Engineer: The target is a putative 6-phosphogluconate dehydrogenase from Eimeria, possibly just one domain of it, and the binder is a nanobody.

Target sequence: MACELGVYGLAVMGVNLALNAASKGFQVCVGNRTPSKVDAALQMAATQGLREKFVGAKDTKEFVENIKRPRRIIMMVQASV

Starting nanobody: QVQLVESGGGLVQSGDSLRLSCTASGRISSFASVGWYRQAPGKRRELVADIFRSGITVYADSVKGRFTISRDNTKDTVYLQMNSLKPEDTAVYYCNAQGPGYSKQYWGKGTQVTVSS

Backbone model:
């Protein structure tokens, strides 16, 4: 199932953006550098009845492959000073 | 290639219990989650219960206190114990698993549960 957008980076803001998109009916692929954050995001989506809207990805290859073309990706990276 | 096989569905009376089983052809402990969805005629498919690799469980509000999901890793099987069944629980029940790599979801063929009043 191809996701309509992807969110990479699942700290507080990233998860909230993904949940907000899912609450509006979008299929969202979620990925993170640390795999345990993906598990936590899926659990949080499930507690809000949005589990079927989330697709986790174990790495960047899966993340990109799960997103339909043209790909819409939100990267939640911490800015360097 | 993961196959999920549901069993235990049937016709029962209101107040009865049923236990559904979902057996995986692969090692069930490796999946991110395994759970149950249901679809009643004319309704959207809805989550019933989910059990995550961590052991955390989630239930739909409509089944809390009546249904219990559990996992037996030695038999590669997830169970749904359904107590105090109501006519509103009538649906096709589907097993769903999120693969270990997250890239795929697997669905069983479904098993019919019918609760007569």
């Amino acid at each position: 199932m191809a996701c309509e957008l992807g969110v990479y980076g699942l700290a507080v803001m990233g998860v909230n953006l993904a949940l907000n998109a899912a609450s509006k009916g979008f299929q969202v692929c979620v990925g993170n550098r640390t795999p345990s954050k993906v598990d936590a995001a899926l659990q949080m989506a499930a507690t809000q009845g949005l589990r079927e809207k989330f697709v986790g990805a174990k790495d960047t290859k899966e993340f990109v492959e799960n997103i339909k073309r043209p790909r819409r990706i939100i990267m939640m990276v911490q800015a360097s000073v | 290639q993961v196959q999920l096989v549901e069993s235990g569905g049937g016709l029962v009376q209101s107040g009865d219990s049923l236990r559904l089983s979902c057996t995986a052809s692969g090692r069930i402990s490796s999946f991110a989650s395994v759970g149950w969805y249901r679809q009643a005629p004319g309704k959207r498919r809805e989550l019933v219960a989910d059990i995550f690799r961590s052991g955390i469980t989630v239930y739909a509000d409509s089944v809390k206190g009546r249904f219990t999901i559990s996992r037996d890793n030695t038999k590669d099987t997830v169970y749904l114990q359904m107590n105090s069944l109501k006519p509103e629980d009538t649906a096709v029940y589907y097993c769903n698993a999120q693969g270990p790599g997250y890239s795929k979801q697997y669905w069983g063929k479904g098993t019919q549960v019918t609760v007569s009043s």

What is the site like?

Analyst: It spans the target's helix from Pro35 to Thr47, nearby Arg51 and Glu52, a strand from Val55 to Ala57, and adjoining residues including Asn66 and the N-terminus. Numbering is sequential along each chain, with no antibody scheme. All structures and binding changes here come from a model's assessment of each variant's interface, not from measurement.

Engineer: The starting nanobody is the current lead. What does Gln98Lys do in its CDR3?

Analyst: It is predicted to be harmful. The model cannot place the nanobody reliably with either the neutral amide or the positive lysine, so no contact explains the loss.

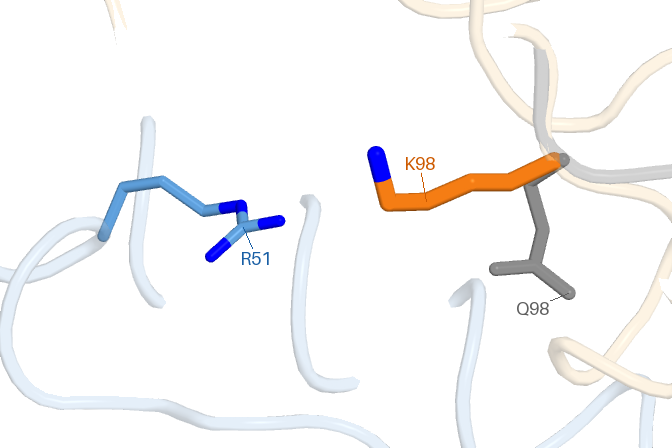
Gln98Lys near target Arg51, with the old binder overlaid on the new pose, the old side chain gray, the new orange and target residues blue. The close-ups each come from a single predicted structure, whose polar contacts are dashed; the description keeps to bonds found in a majority of the models.

Engineer: And Phe52Trp/Gln98Lys/Pro100Tyr, across CDR2 and CDR3?

Analyst: This too is predicted to be harmful. Docking stays uncertain, and the larger aromatics cannot be judged separately from the lysine.

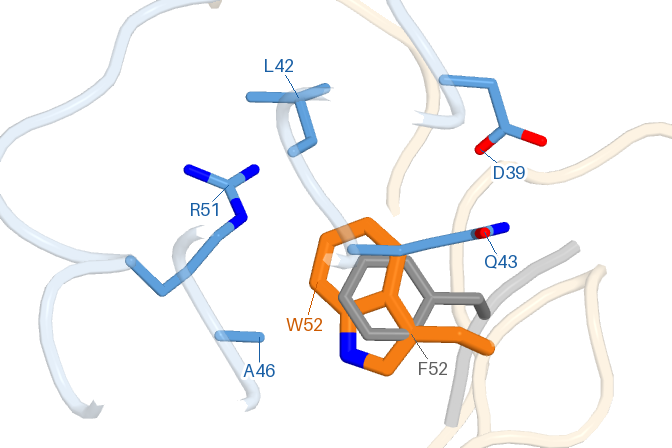
Phe52Trp with target Asp39, Leu42, Gln43, Ala46 and Arg51.

Engineer: What about Tyr102Asn/Ser103Asn in CDR3?

Analyst: The prediction is that the pair is harmful. It trades a ring and a small hydroxyl side chain for amides, but without a dependable pose the cause is unclear.

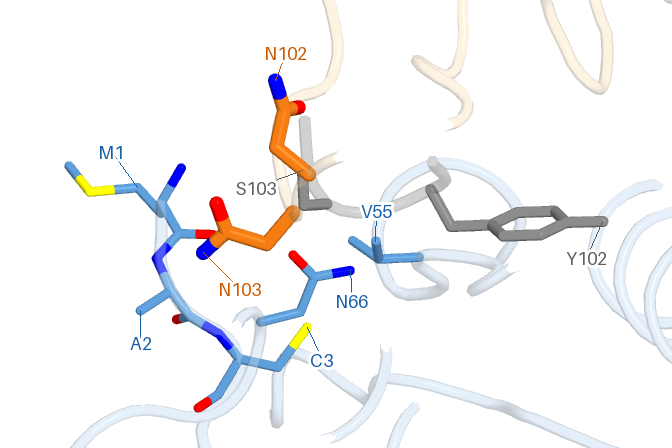
Tyr102Asn/Ser103Asn near target Met1, Val55 and Asn66, with the old binder overlaid on the new pose.

Engineer: How does Phe52Leu fare in CDR2?

Analyst: Leucine is predicted to be harmful. It stays hydrophobic while giving up the flat ring, though the placement is again too uncertain to identify a lost contact.

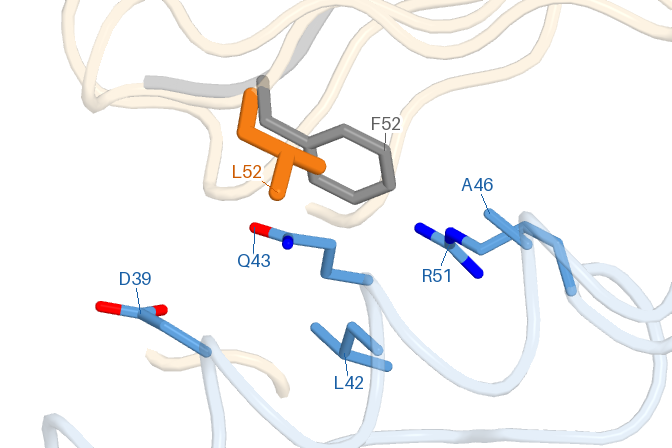
Phe52Leu with target Asp39, Leu42 and Gln43.

Engineer: And Ser33Trp in CDR1?

Analyst: That is predicted to be harmless, with essentially no change. The much larger side chain leaves the docking unresolved, and the starting nanobody remains the current lead.

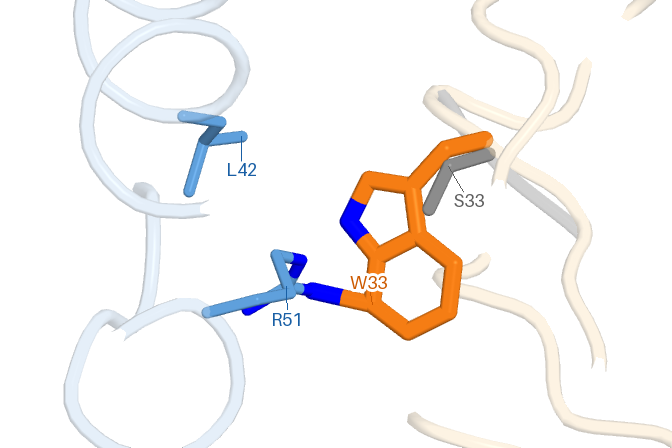
Ser33Trp with target Leu42 and Arg51.

Engineer: What comes of Phe52Trp/Ser54Asp, both in CDR2?

Analyst: This step is predicted to be helpful, and it becomes the current lead. A credible pose now appears, with the binder's Trp52 lying against Asp39, Leu42 and Gln43 of the target helix, while its Asp54 only grazes Gln43. The broad indole plausibly suits the leucine and the carbon stems of its polar neighbors, but the gain belongs to the pair.

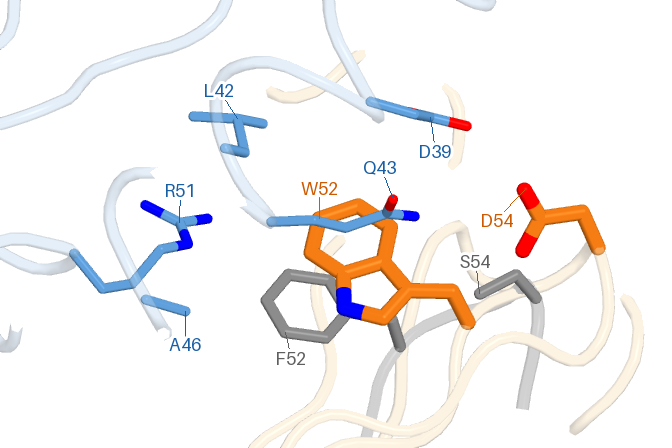
Phe52Trp/Ser54Asp with target Asp39, Leu42 and Gln43.

Engineer: On that lead, what does Ile56Thr/Gln98Lys do in CDR2 and CDR3?

Analyst: It is predicted to be very harmful, and the defined pose disappears. In the current lead, Ile56 rests against target Gln43 and Gln98 hydrogen-bonds to target Arg51. Lysine cannot accept that bond and would bring positive charge near the arginine. That may explain its poor showing here and earlier, although threonine also removes some hydrophobic surface.

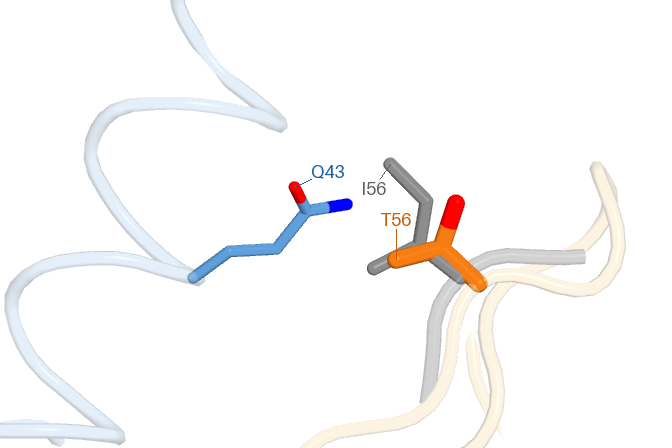
Ile56Thr near target Gln43, with the variant overlaid on the earlier pose.

Engineer: And Ile56Thr/Pro100Tyr/Tyr102Val?

Analyst: The combination is predicted to be harmful, and the model loses track of the binding mode. The binder's Pro100 has no persistent contact to lose, but its Tyr102 covers target Val38, Leu42, Gly56, Ala57 and Lys58, and hydrogen-bonds to Asp39 and the Pro35 backbone. Valine lacks that reach and the hydroxyl, a possible cause that this step does not isolate.

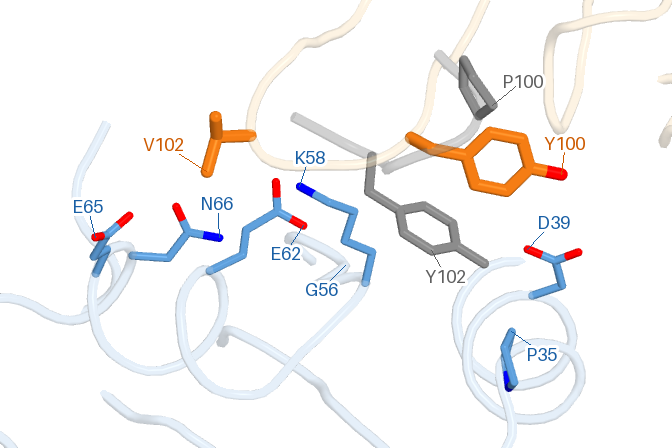
Tyr102Val and Pro100Tyr near target Pro35, Asp39, Gly56 and Lys58, with the variant overlaid on the earlier pose.

Engineer: What about Ala32Ile/Ile56Thr/Pro100Tyr, which spans all three CDRs?

Analyst: It is predicted to be very helpful and becomes the current lead. The pose shifts, and the binder's Tyr100 takes over much of Tyr102's role, covering target Val38, Gly56, Ala57 and Lys58 and hydrogen-bonding to Asp39. The binder's Ile32 presses on Asp39, which alanine only brushed, while Thr56 keeps just a faint contact with target Gln43.

Around target Arg51, the binder's Asn96 gains a hydrogen bond, Tyr37 moves into contact, and Gln98 trades its hydrogen bond for packing. The binder's Trp52 loses Asp39, and its Tyr102 leaves Val38. The gain seems to reflect this whole rearrangement, since the same threonine and tyrosine were also in the previous step.

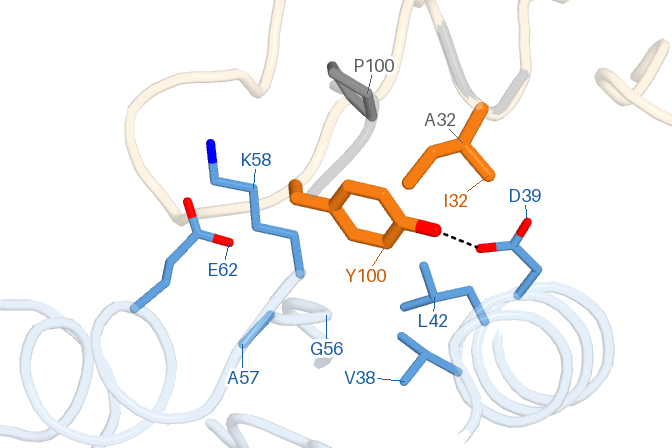
Pro100Tyr and Ala32Ile with target Val38, Asp39, Gly56 and Lys58, with the old binder overlaid on the new pose.

Engineer: How does Ile32Val/Tyr102Leu do from there?

Analyst: The pair is predicted to be very harmful. The binder's Val32 still meets target Asp39, and Leu102 keeps the tyrosine's new neighbors, target Met1, Ala2, Val55 and Asn66, but loses the backbone hydrogen bond to Asn66. Elsewhere, the binder's Gln105 loses its bond to Arg51 as Gln98 regains one, and Trp107 leaves target Glu52. The loop may sit less well, though neither mutation can be singled out.

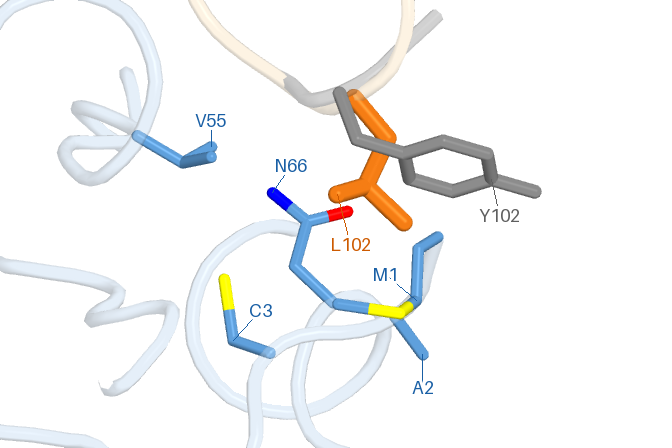
Tyr102Leu with target Met1, Ala2, Val55 and Asn66.

Engineer: And Gly101Ala alone, in CDR3?

Analyst: That single methyl group is predicted to be very harmful. The binder's Gly101 makes a backbone-to-backbone hydrogen bond with Gly56 of the target strand, whereas alanine contacts target Val55 instead. The binder's Tyr102 also loses Met1, Val55 and its bond to Asn66, and closer contact between its Thr56 and target Gln43 does not compensate. The likely reason is that the main chains can pair closely only without a side chain here.

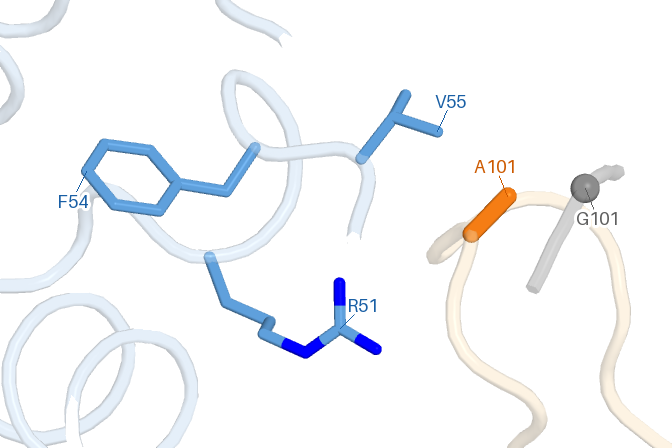
Gly101Ala with target Arg51, Phe54 and Val55, with the old binder overlaid on the new pose.

Engineer: What does Val58Tyr/Asn96Asp/Tyr100Arg do in CDR2 and CDR3?

Analyst: It is predicted to be very harmful, leaving no trustworthy pose. In the current lead, Val58 skims target Thr47, Asn96 bonds to Arg51, and Tyr100 sits between helix and strand. On paper, the new aspartate complements target Arg51 and the new arginine complements Asp39. Matching charges may simply not make up for the lost ring, or the added bulk at binder position 58 may interfere.

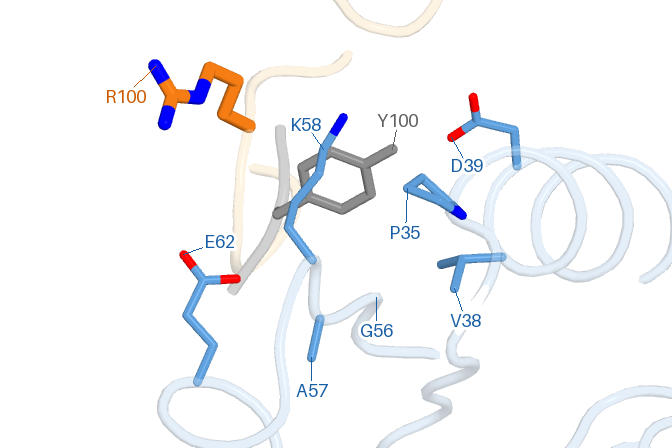
Tyr100Arg with target Val38, Asp39, Gly56 and Lys58.

Engineer: What about Tyr102Val by itself?

Analyst: Here it is predicted to be helpful, giving a new current lead. Valine gives up target Ala2 but keeps Met1, Val55, Asn66 and the backbone hydrogen bond to Asn66. Its compact, beta-branched shape may suit an extended backbone beside the target strand better than tyrosine or leucine does. The earlier combination containing this valine started from another pose, in which Tyr102 had a different job.

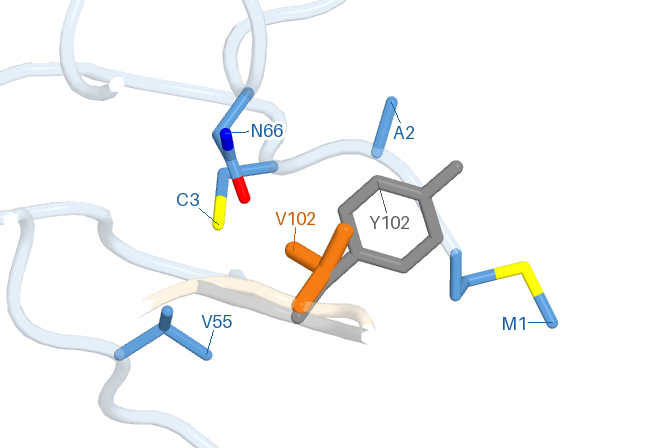
Tyr102Val with target Met1, Val55 and Asn66.

Engineer: And Ile32Lys/Thr56Tyr/Asn96Tyr, one in each CDR?

Analyst: Together they are predicted to be very harmful, and the docking becomes unreliable. In the current lead, Ile32 now leans on target Leu42, Thr56 is at the fringe of Gln43, and Asn96 bonds to Arg51. A charge beside the leucine, crowding by the rings or loss of the amide could each contribute.

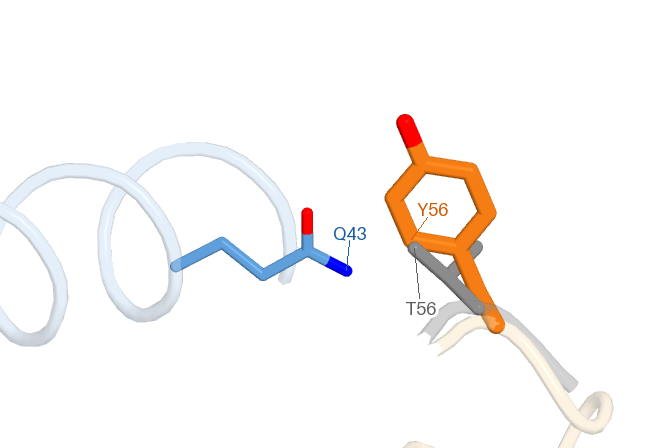
Thr56Tyr near target Gln43, with the variant overlaid on the earlier pose.

Engineer: How about Tyr100Lys/Gly101Asp in CDR3?

Analyst: The model predicts this to be very harmful and finds no convincing placement. Lysine might pair with target Asp39, but it lacks the flat face that tyrosine lays over target Val38 and the strand. Aspartate adds bulk and charge where even alanine disrupts the backbone bond to target Gly56. Either could account for the loss.

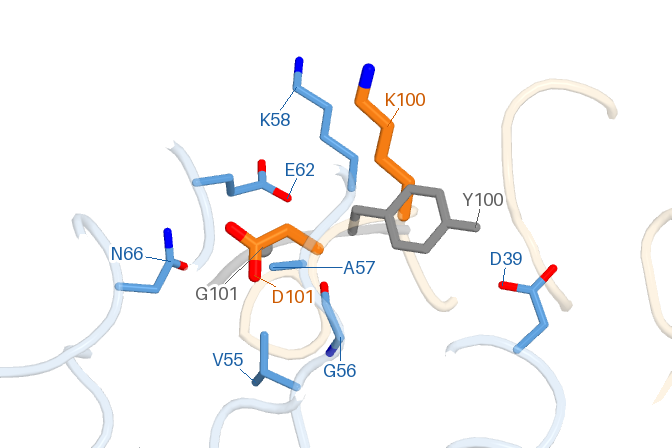
Tyr100Lys/Gly101Asp near target Asp39, Val55, Gly56 and Lys58, with the variant overlaid on the earlier pose.

Engineer: What does Phe31Ile/Thr57Leu do in CDR1 and CDR2?

Analyst: This step is predicted to be helpful and is carried forward. Neither position touches the target consistently, before or after. However, the binder's framework Leu47 gains contact with target Ala46 and Thr47, and Trp52 regains Asp39. The effect is presumably indirect, perhaps through how the loops settle.

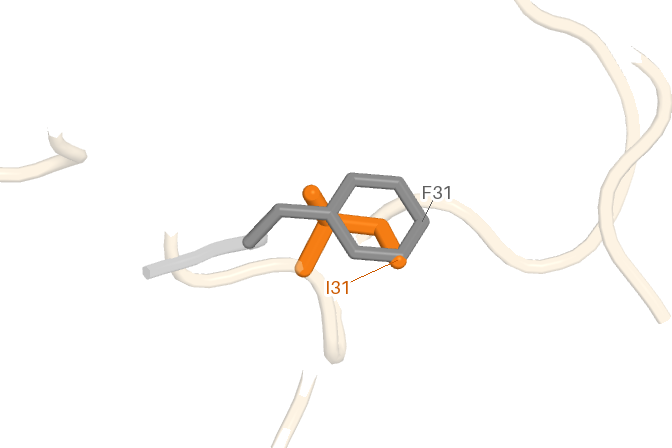
Phe31Ile, with no target residue close enough to be drawn.

Engineer: Which design is best overall?

Analyst: That last one, carrying Phe31Ile/Ala32Ile/Phe52Trp/Ser54Asp/Ile56Thr/Thr57Leu/Pro100Tyr/Tyr102Val. Its predicted binding is far better than the start's, and the model is confident in its interface.

Final nanobody: QVQLVESGGGLVQSGDSLRLSCTASGRISSIISVGWYRQAPGKRRELVADIWRDGTLVYADSVKGRFTISRDNTKDTVYLQMNSLKPEDTAVYYCNAQGYGVSKQYWGKGTQVTVSS

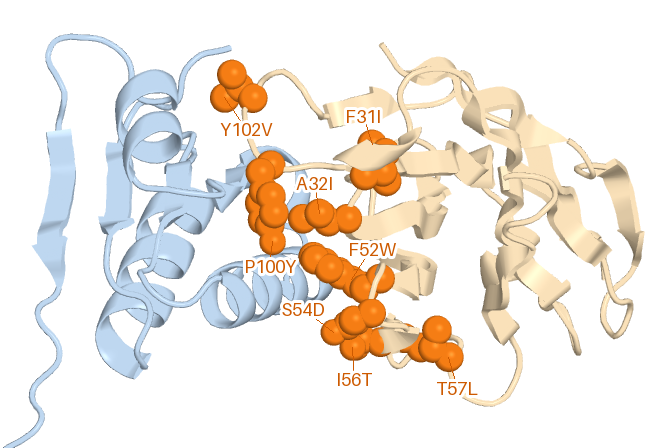
The final complex, with the target pale blue, the binder pale orange and side chains that differ from the start as orange spheres.

Engineer: So what does this target want from a binder?

Analyst: The predictions favor a CDR3 fitted along the target strand. That means tyrosine at binder position 100 to cover Val38 and hydrogen-bond to Asp39, glycine at 101 to pair with the target's Gly56 backbone, and, in this pose, a compact valine at 102 beside Met1, Val55 and Asn66.

Along the target helix, they favor hydrophobic surface from the binder's Trp52, Val58 and Leu47. Target Arg51 is held by the neutral amides of Asn96, Gln98 and Gln105, together with Tyr37. Target Glu52 forms a salt bridge with framework Arg45 and lies against Trp107. Several of these binder residues are never varied, so their support is structural only.

The predictions argue against lysine at binder position 98 and a side chain at 101. They also disfavor combinations that put a charge at 100, or replace Ile32 or Asn96, though those mutations are never seen alone.